Side-chain edits to a minibinder against GldH

The starting design is a 69-residue minibinder modelled against the gliding motility-associated lipoprotein GldH from Lishizhenia, with a helix and a strand lying against the target's strands. Nothing was assayed: all structures and effects on binding are a model's predictions.

Target sequence: MVNKFVMILSLGLLLASCGERPMFDNSYTFNNNAWNQNEKAVFHVEVEDTLTPYYFDVQLRTTTDYGFSNLWVMVNITAPDSTTSKQAVKVNIADDKGKWIGTKSGSLVSSAMRFSAQQFPLKGSYTFEIEQATNQEEIQEIVDVGIRIIAKEK

Starting design: DDEDEYEQLVNILKKMGLSNKQAKEVEEKYKKAMKKVKKAGYSEDDVSIIITVTSNGNVKLIFPSPDDQ

Backbone model:
């Protein structure tokens, strides 16, 4: 008797939790919080669903010692058919008064840039390569960069 | 300031494979877009941009909507 009610309640909780899962969520961590111009963060994404629109987020974590209000990155995308595209992305980190735009947690600031939701054109393996796109050989105070891909509901 | 950002943008566009002429054309579109953003009452630091260059040479300039946040 009790086991049946407990199982139903437990299953309901699990179903509620499963509704928010991203299709892809991964990050690349830099040694000593330093991002060299020759260092690429590489992500391999397997796509099966070409009908659902997905949000694509470029995520960045910096320290509170990061000295700029934004960071330009280049995202190089290789599709399963070997076609390529390059995207220059400006991630805003602080406003013109120095107030953090993202979320501060202790000594870390989380910032993101969200692309408008779109369908993937092809099934298969996509490669995403992210480089810092500044004029500096090495940028300090960058903890990690990541990609999150999540379905747009509707 | 503004000139430093535009010089950085041109350098990025050349790294993406654009010719000098193409990079200057995109820079001018960016300048015009940023003037519209300022007239609308937004700070330049609150606005982000995506510049897409495809393998066939198409270039698109996209300002993500706040509604997509």
């Amino acid at each position: 008797m009790v086991n049946k009610f407990v199982m139903i309640l437990s299953l309901g909780l699990l179903l509620a939790s499963c509704g928010e899962r991203p299709m892809f969520d991964n990050s690349y961590t830099f040694n000593n919080n330093a991002w060299n111009q020759n260092e690429k963060a590489v992500f391999h994404v397997e796509v099966e669903d070409t009908l659902t629109p997905y949000y694509f987020d470029v995520q960045l974590r910096t320290t509170t010692d990061y000295g700029f209000s934004n960071l330009w990155v280049m995202v190089n995308i290789t599709a399963p058919d070997s076609t390529t595209s390059k995207q220059a992305v400006k991630v805003n980190i602080a406003d013109d008064k120095g107030k953090w735009i993202g979320t501060k947690s202790g000594s870390l600031v989380s910032s993101a840039m969200r692309f408008s939701a779109q369908q993937f054109p092809l099934k298969g393996s996509y490669t995403f390569e992210i480089e810092q796109a500044t004029n500096q050989e090495e940028i300090q105070e960058i903890v990690d960069v990541g990609i999150r891909i999540i379905a747009k509901e509707k | 300031d503004d000139e430093d950002e535009y010089e950085q943008l041109v350098n990025i566009l050349k790294k993406m494979g654009l010719s000098n002429k193409q990079a200057k054309e995109v820079e001018e579109k960016y300048k015009k877009a940023m003037k519209k953003v300022k007239k609308a009452g937004y700070s330049e630091d609150d606005v982000s941009i995506i510049i897409t260059v495809t393998s066939n040479g198409n270039v698109k300039l996209i300002f993500p909507s706040p509604d997509d946040q």

The binder's first strand pairs with the target backbone, I51 with target A88 and V53 with target K86. Binder L9, I12 and I49 gather around target W72, I50 rests against target Q87, M113 and F115, and E5 forms a salt bridge with target K90. Each trial edits the baseline, the best design so far. Residues belong to the binder unless marked as the target's.

1. The predicted outcome of D45R is no real change in binding. The loop aspartate lies against target D95, whereas arginine hydrogen-bonds through its backbone to target N92. Reversing the charge beside this acidic target loop brings no evident advantage, and the baseline stands.

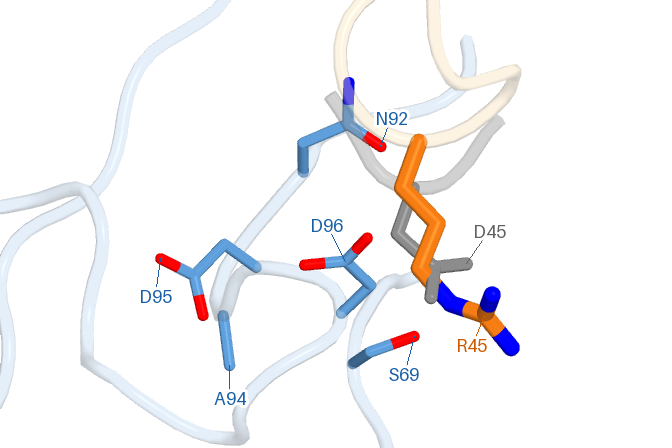
D45R near target N92, D95 and D96, with the old side chain gray, the new one orange and target residues blue. Each close-up shows one of several predicted models, with close polar atoms joined by dashes; the text goes by what most predictions agree on, which may be fewer bonds.

2. S55Q is likely neutral for predicted binding and is not kept. Serine grazes target T84, and the longer glutamine only brushes target S82, T83 and T84, apparently too loosely to matter.

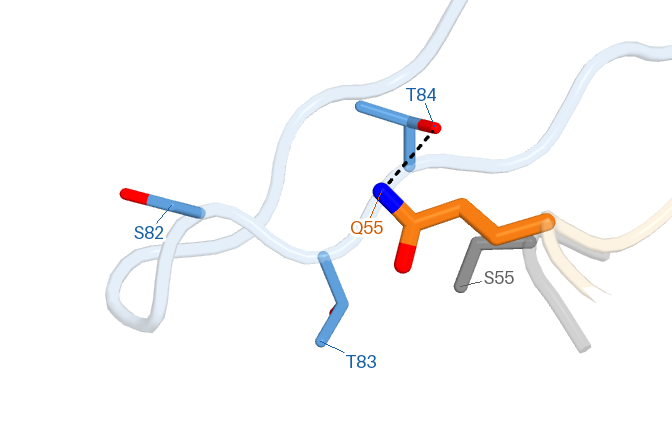
S55Q beside target S82, T83 and T84.

3. Computed for S43K/E44M: essentially unaltered binding. The lysine gains a salt bridge to target D96, and the backbone of M44 bonds to target K90. These added loop contacts do not translate into a gain, and neither edit is kept.

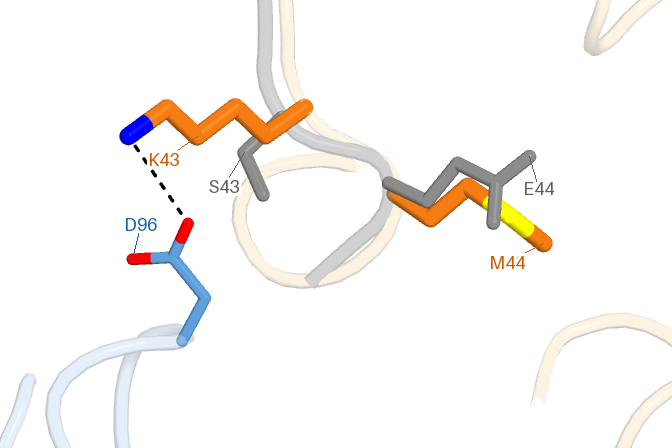
S43K/E44M with target D96.

4. The predicted outcome of A23S is a large gain in binding, and it enters the baseline. Neither residue, in the second helix, holds a target contact. Elsewhere, K15 settles against target A133, and E44 and I49 engage target K90, while L9 leaves target W72 and other contacts lapse. The effect may be an indirect shift in seating, which the contacts alone do not explain.

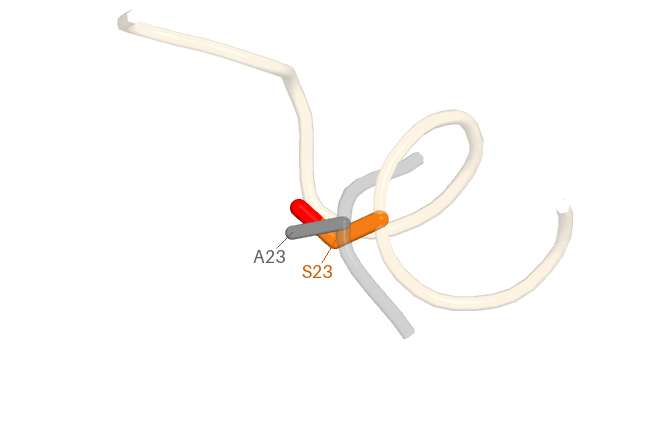
A23S, with no target residue near enough to draw.

5. S48D is likely strongly detrimental to predicted binding and is dropped. This loop position stays against target M113 and gains a hydrogen bond to target N92, but V47 loses its backbone bond to that residue. A carboxylate may be costly to strip of water beside methionine.

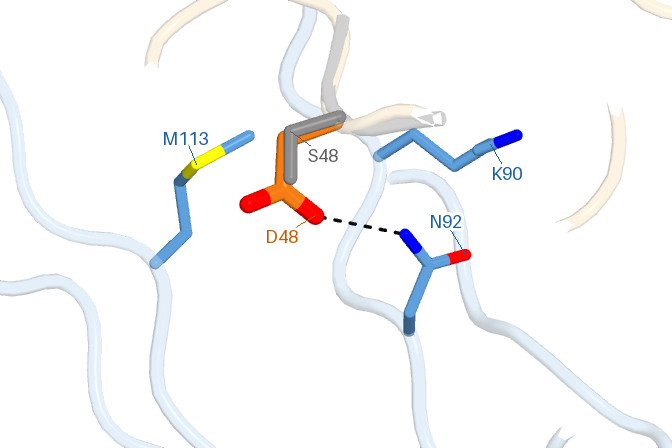
S48D among target K90, N92 and M113.

6. Computed for E3H/I50V: weaker binding, so the baseline stands. Position 3 has no lasting contact either way. In the strand, valine retains target M113 and F115 and adds target V89. It may fill this hydrophobic patch less fully than isoleucine, though the edits are not separated.

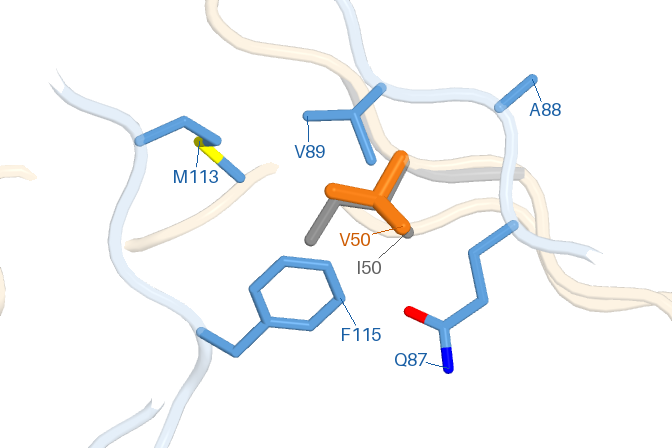
I50V facing target V89, M113 and F115.

7. The predicted outcome of I12V/D45Y is a gain in binding, and both edits are carried forward. In the helix, the smaller valine keeps target W72 but releases target A133. Tyrosine retains the backbone bond that position 45 now makes to target K90 and adds contact with target D96. An easier helix fit or broader loop contact could be responsible.

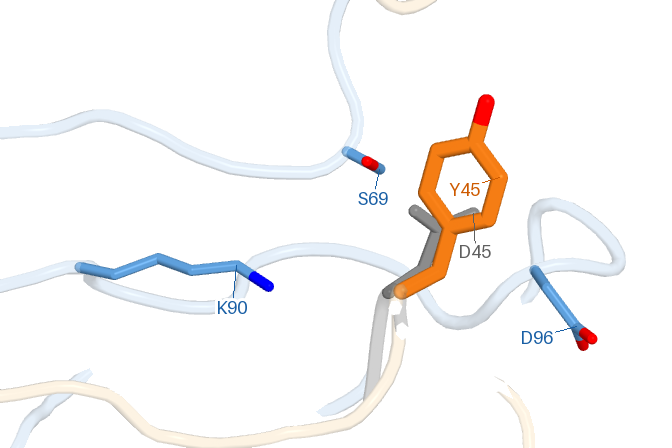
D45Y near target S69, K90 and D96.

8. E5H/S55E is likely beneficial for predicted binding and becomes the baseline. Histidine gives up a hydrogen bond to target N70 and the salt bridge to target K90, while position 55 loses its backbone pairing with target T84. However, E3 now lies against target F68 and hydrogen-bonds to target S69, including its backbone. This new anchor may outweigh the losses.

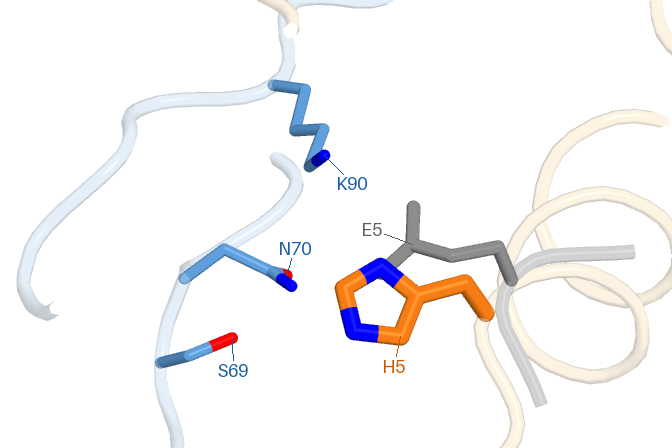
E5H beside target S69, N70 and K90.

9. Computed for D4E/S48D: weaker binding, and neither edit is kept. E4 only skims target F68, and D48 repeats serine's contacts with target N92 and M113, while E3 loses its anchor. The earlier result for S48D alone makes the aspartate the likelier cause.

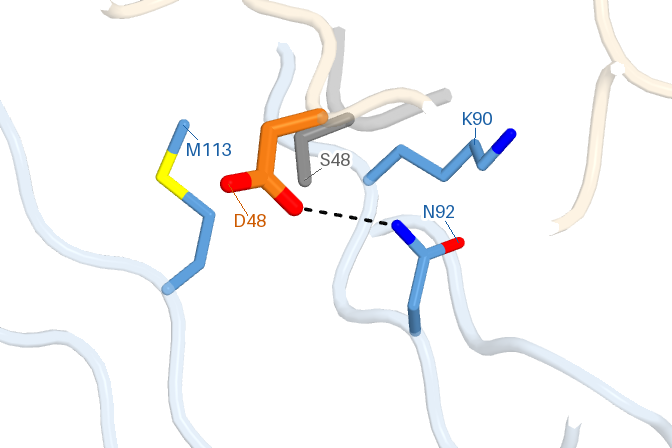
S48D with target K90, N92 and M113.

10. The predicted outcome of V53L/F63M is no real change in binding, leaving the baseline in place. Leucine restores the strand's backbone pairing with target K86, which had loosened, and position 63 remains without a stable contact. Q69 leaves target R114, perhaps offsetting the added bonds.

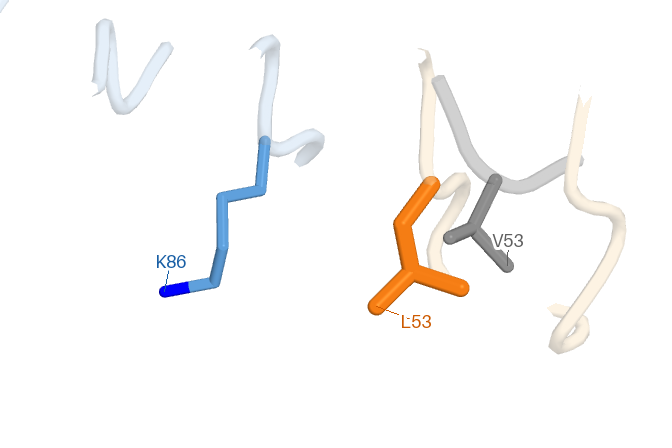
V53L beside target K86.

11. E44P is likely detrimental to predicted binding and is dropped. The loop's backbone bond to target K90 shifts from position 44 to Y45, and E3 leaves target F68 and S69. Proline restricts backbone geometry, which may disturb how the binder sits.

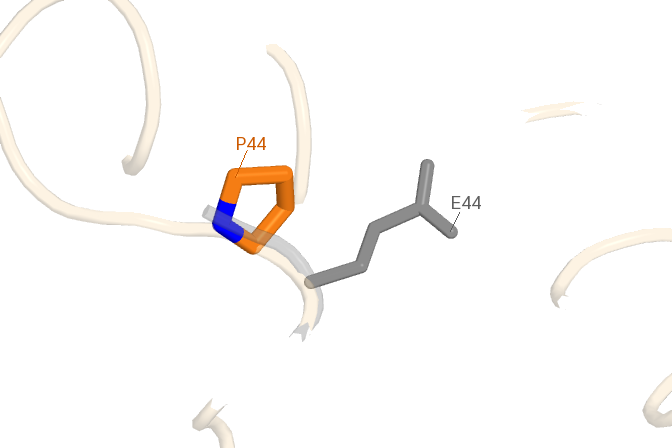
E44P, with no target residue within drawing range.

12. Computed for I51F/Q69R: much weaker binding, so both are discarded. Phenylalanine preserves the strand pairing with target A88 and presses against target W72 and A88, possibly crowding them. The terminal arginine loses glutamine's hold on target R114, consistent with charge repulsion, and E3 releases target S69. Either edit could dominate.

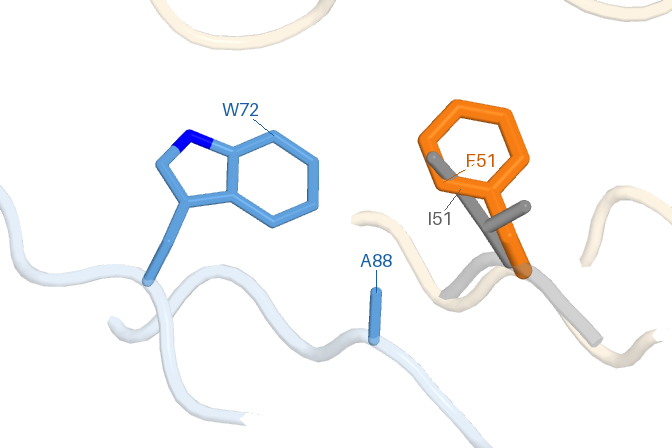
I51F against target W72 and A88.

13. The predicted outcome of N11Y/V12M is a large loss of binding, and the baseline stands. Tyrosine touches target T134 and N135 but forfeits asparagine's hydrogen bonds to the backbone of target A133 and T134. Methionine keeps target W72 and reaches target A88. Lost polar bonds, added bulk on the helix, or both may account for this.

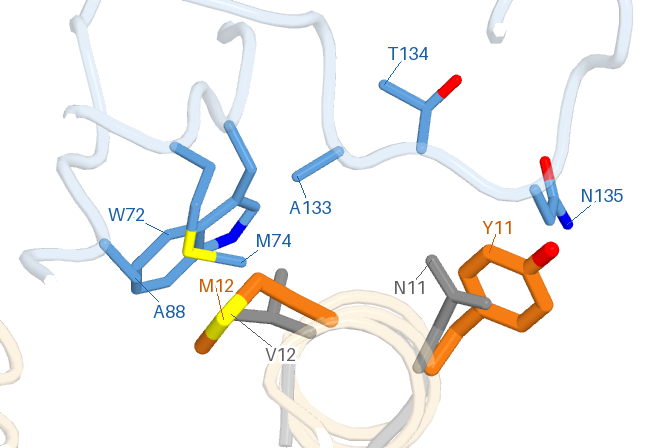
N11Y/V12M among target W72, A88, A133, T134 and N135.

14. H5Q/I49F is likely highly detrimental to predicted binding and is not kept. Glutamine gains a hydrogen bond to target K90, and phenylalanine keeps isoleucine's contacts with target W72 and K90, yet the E3 anchor disappears. The ring may fit poorly beside the tryptophan, although its effect is not isolated.

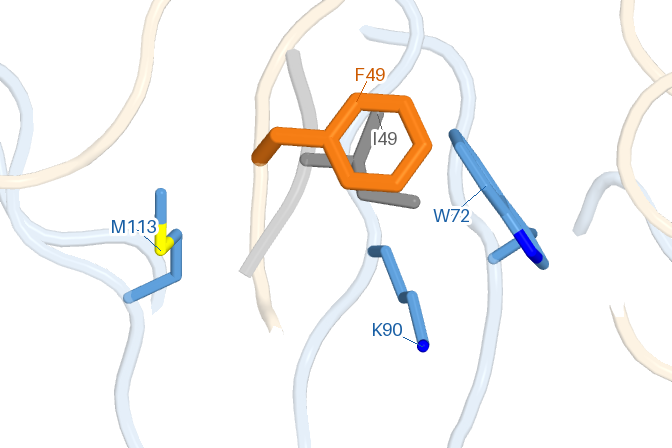
I49F near target W72, K90 and M113.

15. Computed for V47R: weaker binding, so valine stays. Both loop residues bond through their backbone to target K90 and N92, and S43 gains a hydrogen bond to target D96. These contacts do not explain the loss.

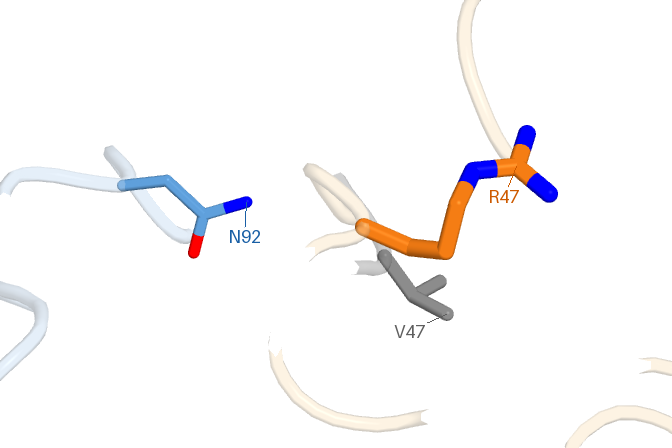
V47R beside target N92.

16. The predicted outcome of V12F/Y45F is a large loss of binding, with no reliable placement of the binder, and the edits are dropped. In the baseline, V12 meets target W72 and Y45 lies against target S69, D95 and D96. The new contacts cannot be read, so crowding at position 12 or loss of the tyrosine hydroxyl remains conjecture.

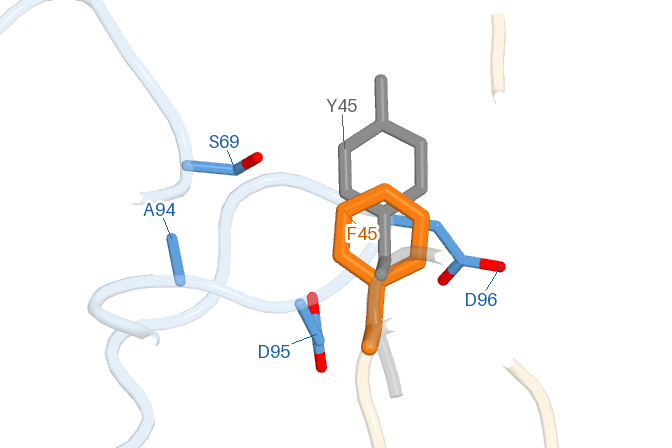
Y45F with target S69, A94, D95 and D96.

The best design is that of trial 8, carrying E5H/I12V/A23S/D45Y/S55E. It is predicted to bind far better than the start, and its interface is modelled with confidence.

Final design: DDEDHYEQLVNVLKKMGLSNKQSKEVEEKYKKAMKKVKKAGYSEYDVSIIITVTENGNVKLIFPSPDDQ

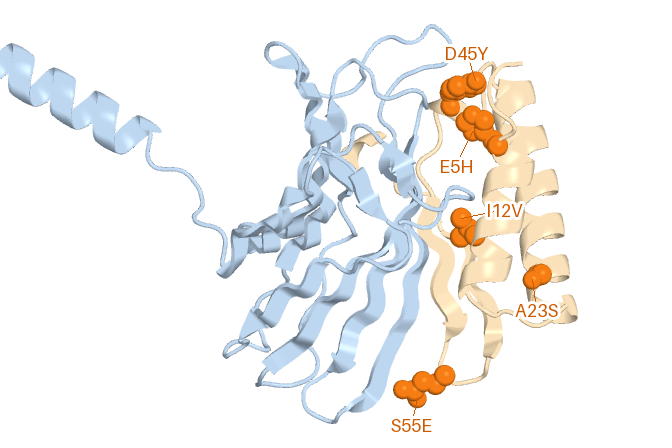
The final complex, with the target pale blue, the binder pale orange and side chains that differ from the start as orange spheres.

Against GldH, the predictions favor a strand paired with target A88 and K90, surrounded by aliphatic side chains: L9, V12, I49 and I51 around target W72, M16 against target M74 and A88, and I50 over target M113 and F115. Polar residues secure the rim, with E3 at target S69, N11 at the backbone of target A133 and T134, and Q69 at target R114. In the loop before the strand, the favored design places tyrosine at 45 against target D95 and D96, valine at 47 and a small, neutral serine at 48. Serine at 23 is favored despite lacking direct contact.

The predictions argue most directly against aspartate at 48, proline at 44 and arginine at 47. They also disfavor methionine or phenylalanine at 12 and phenylalanine at 49 or 51, although that evidence comes from paired edits. Added contacts alone are a poor guide, since several variants gain them without any predicted improvement in binding.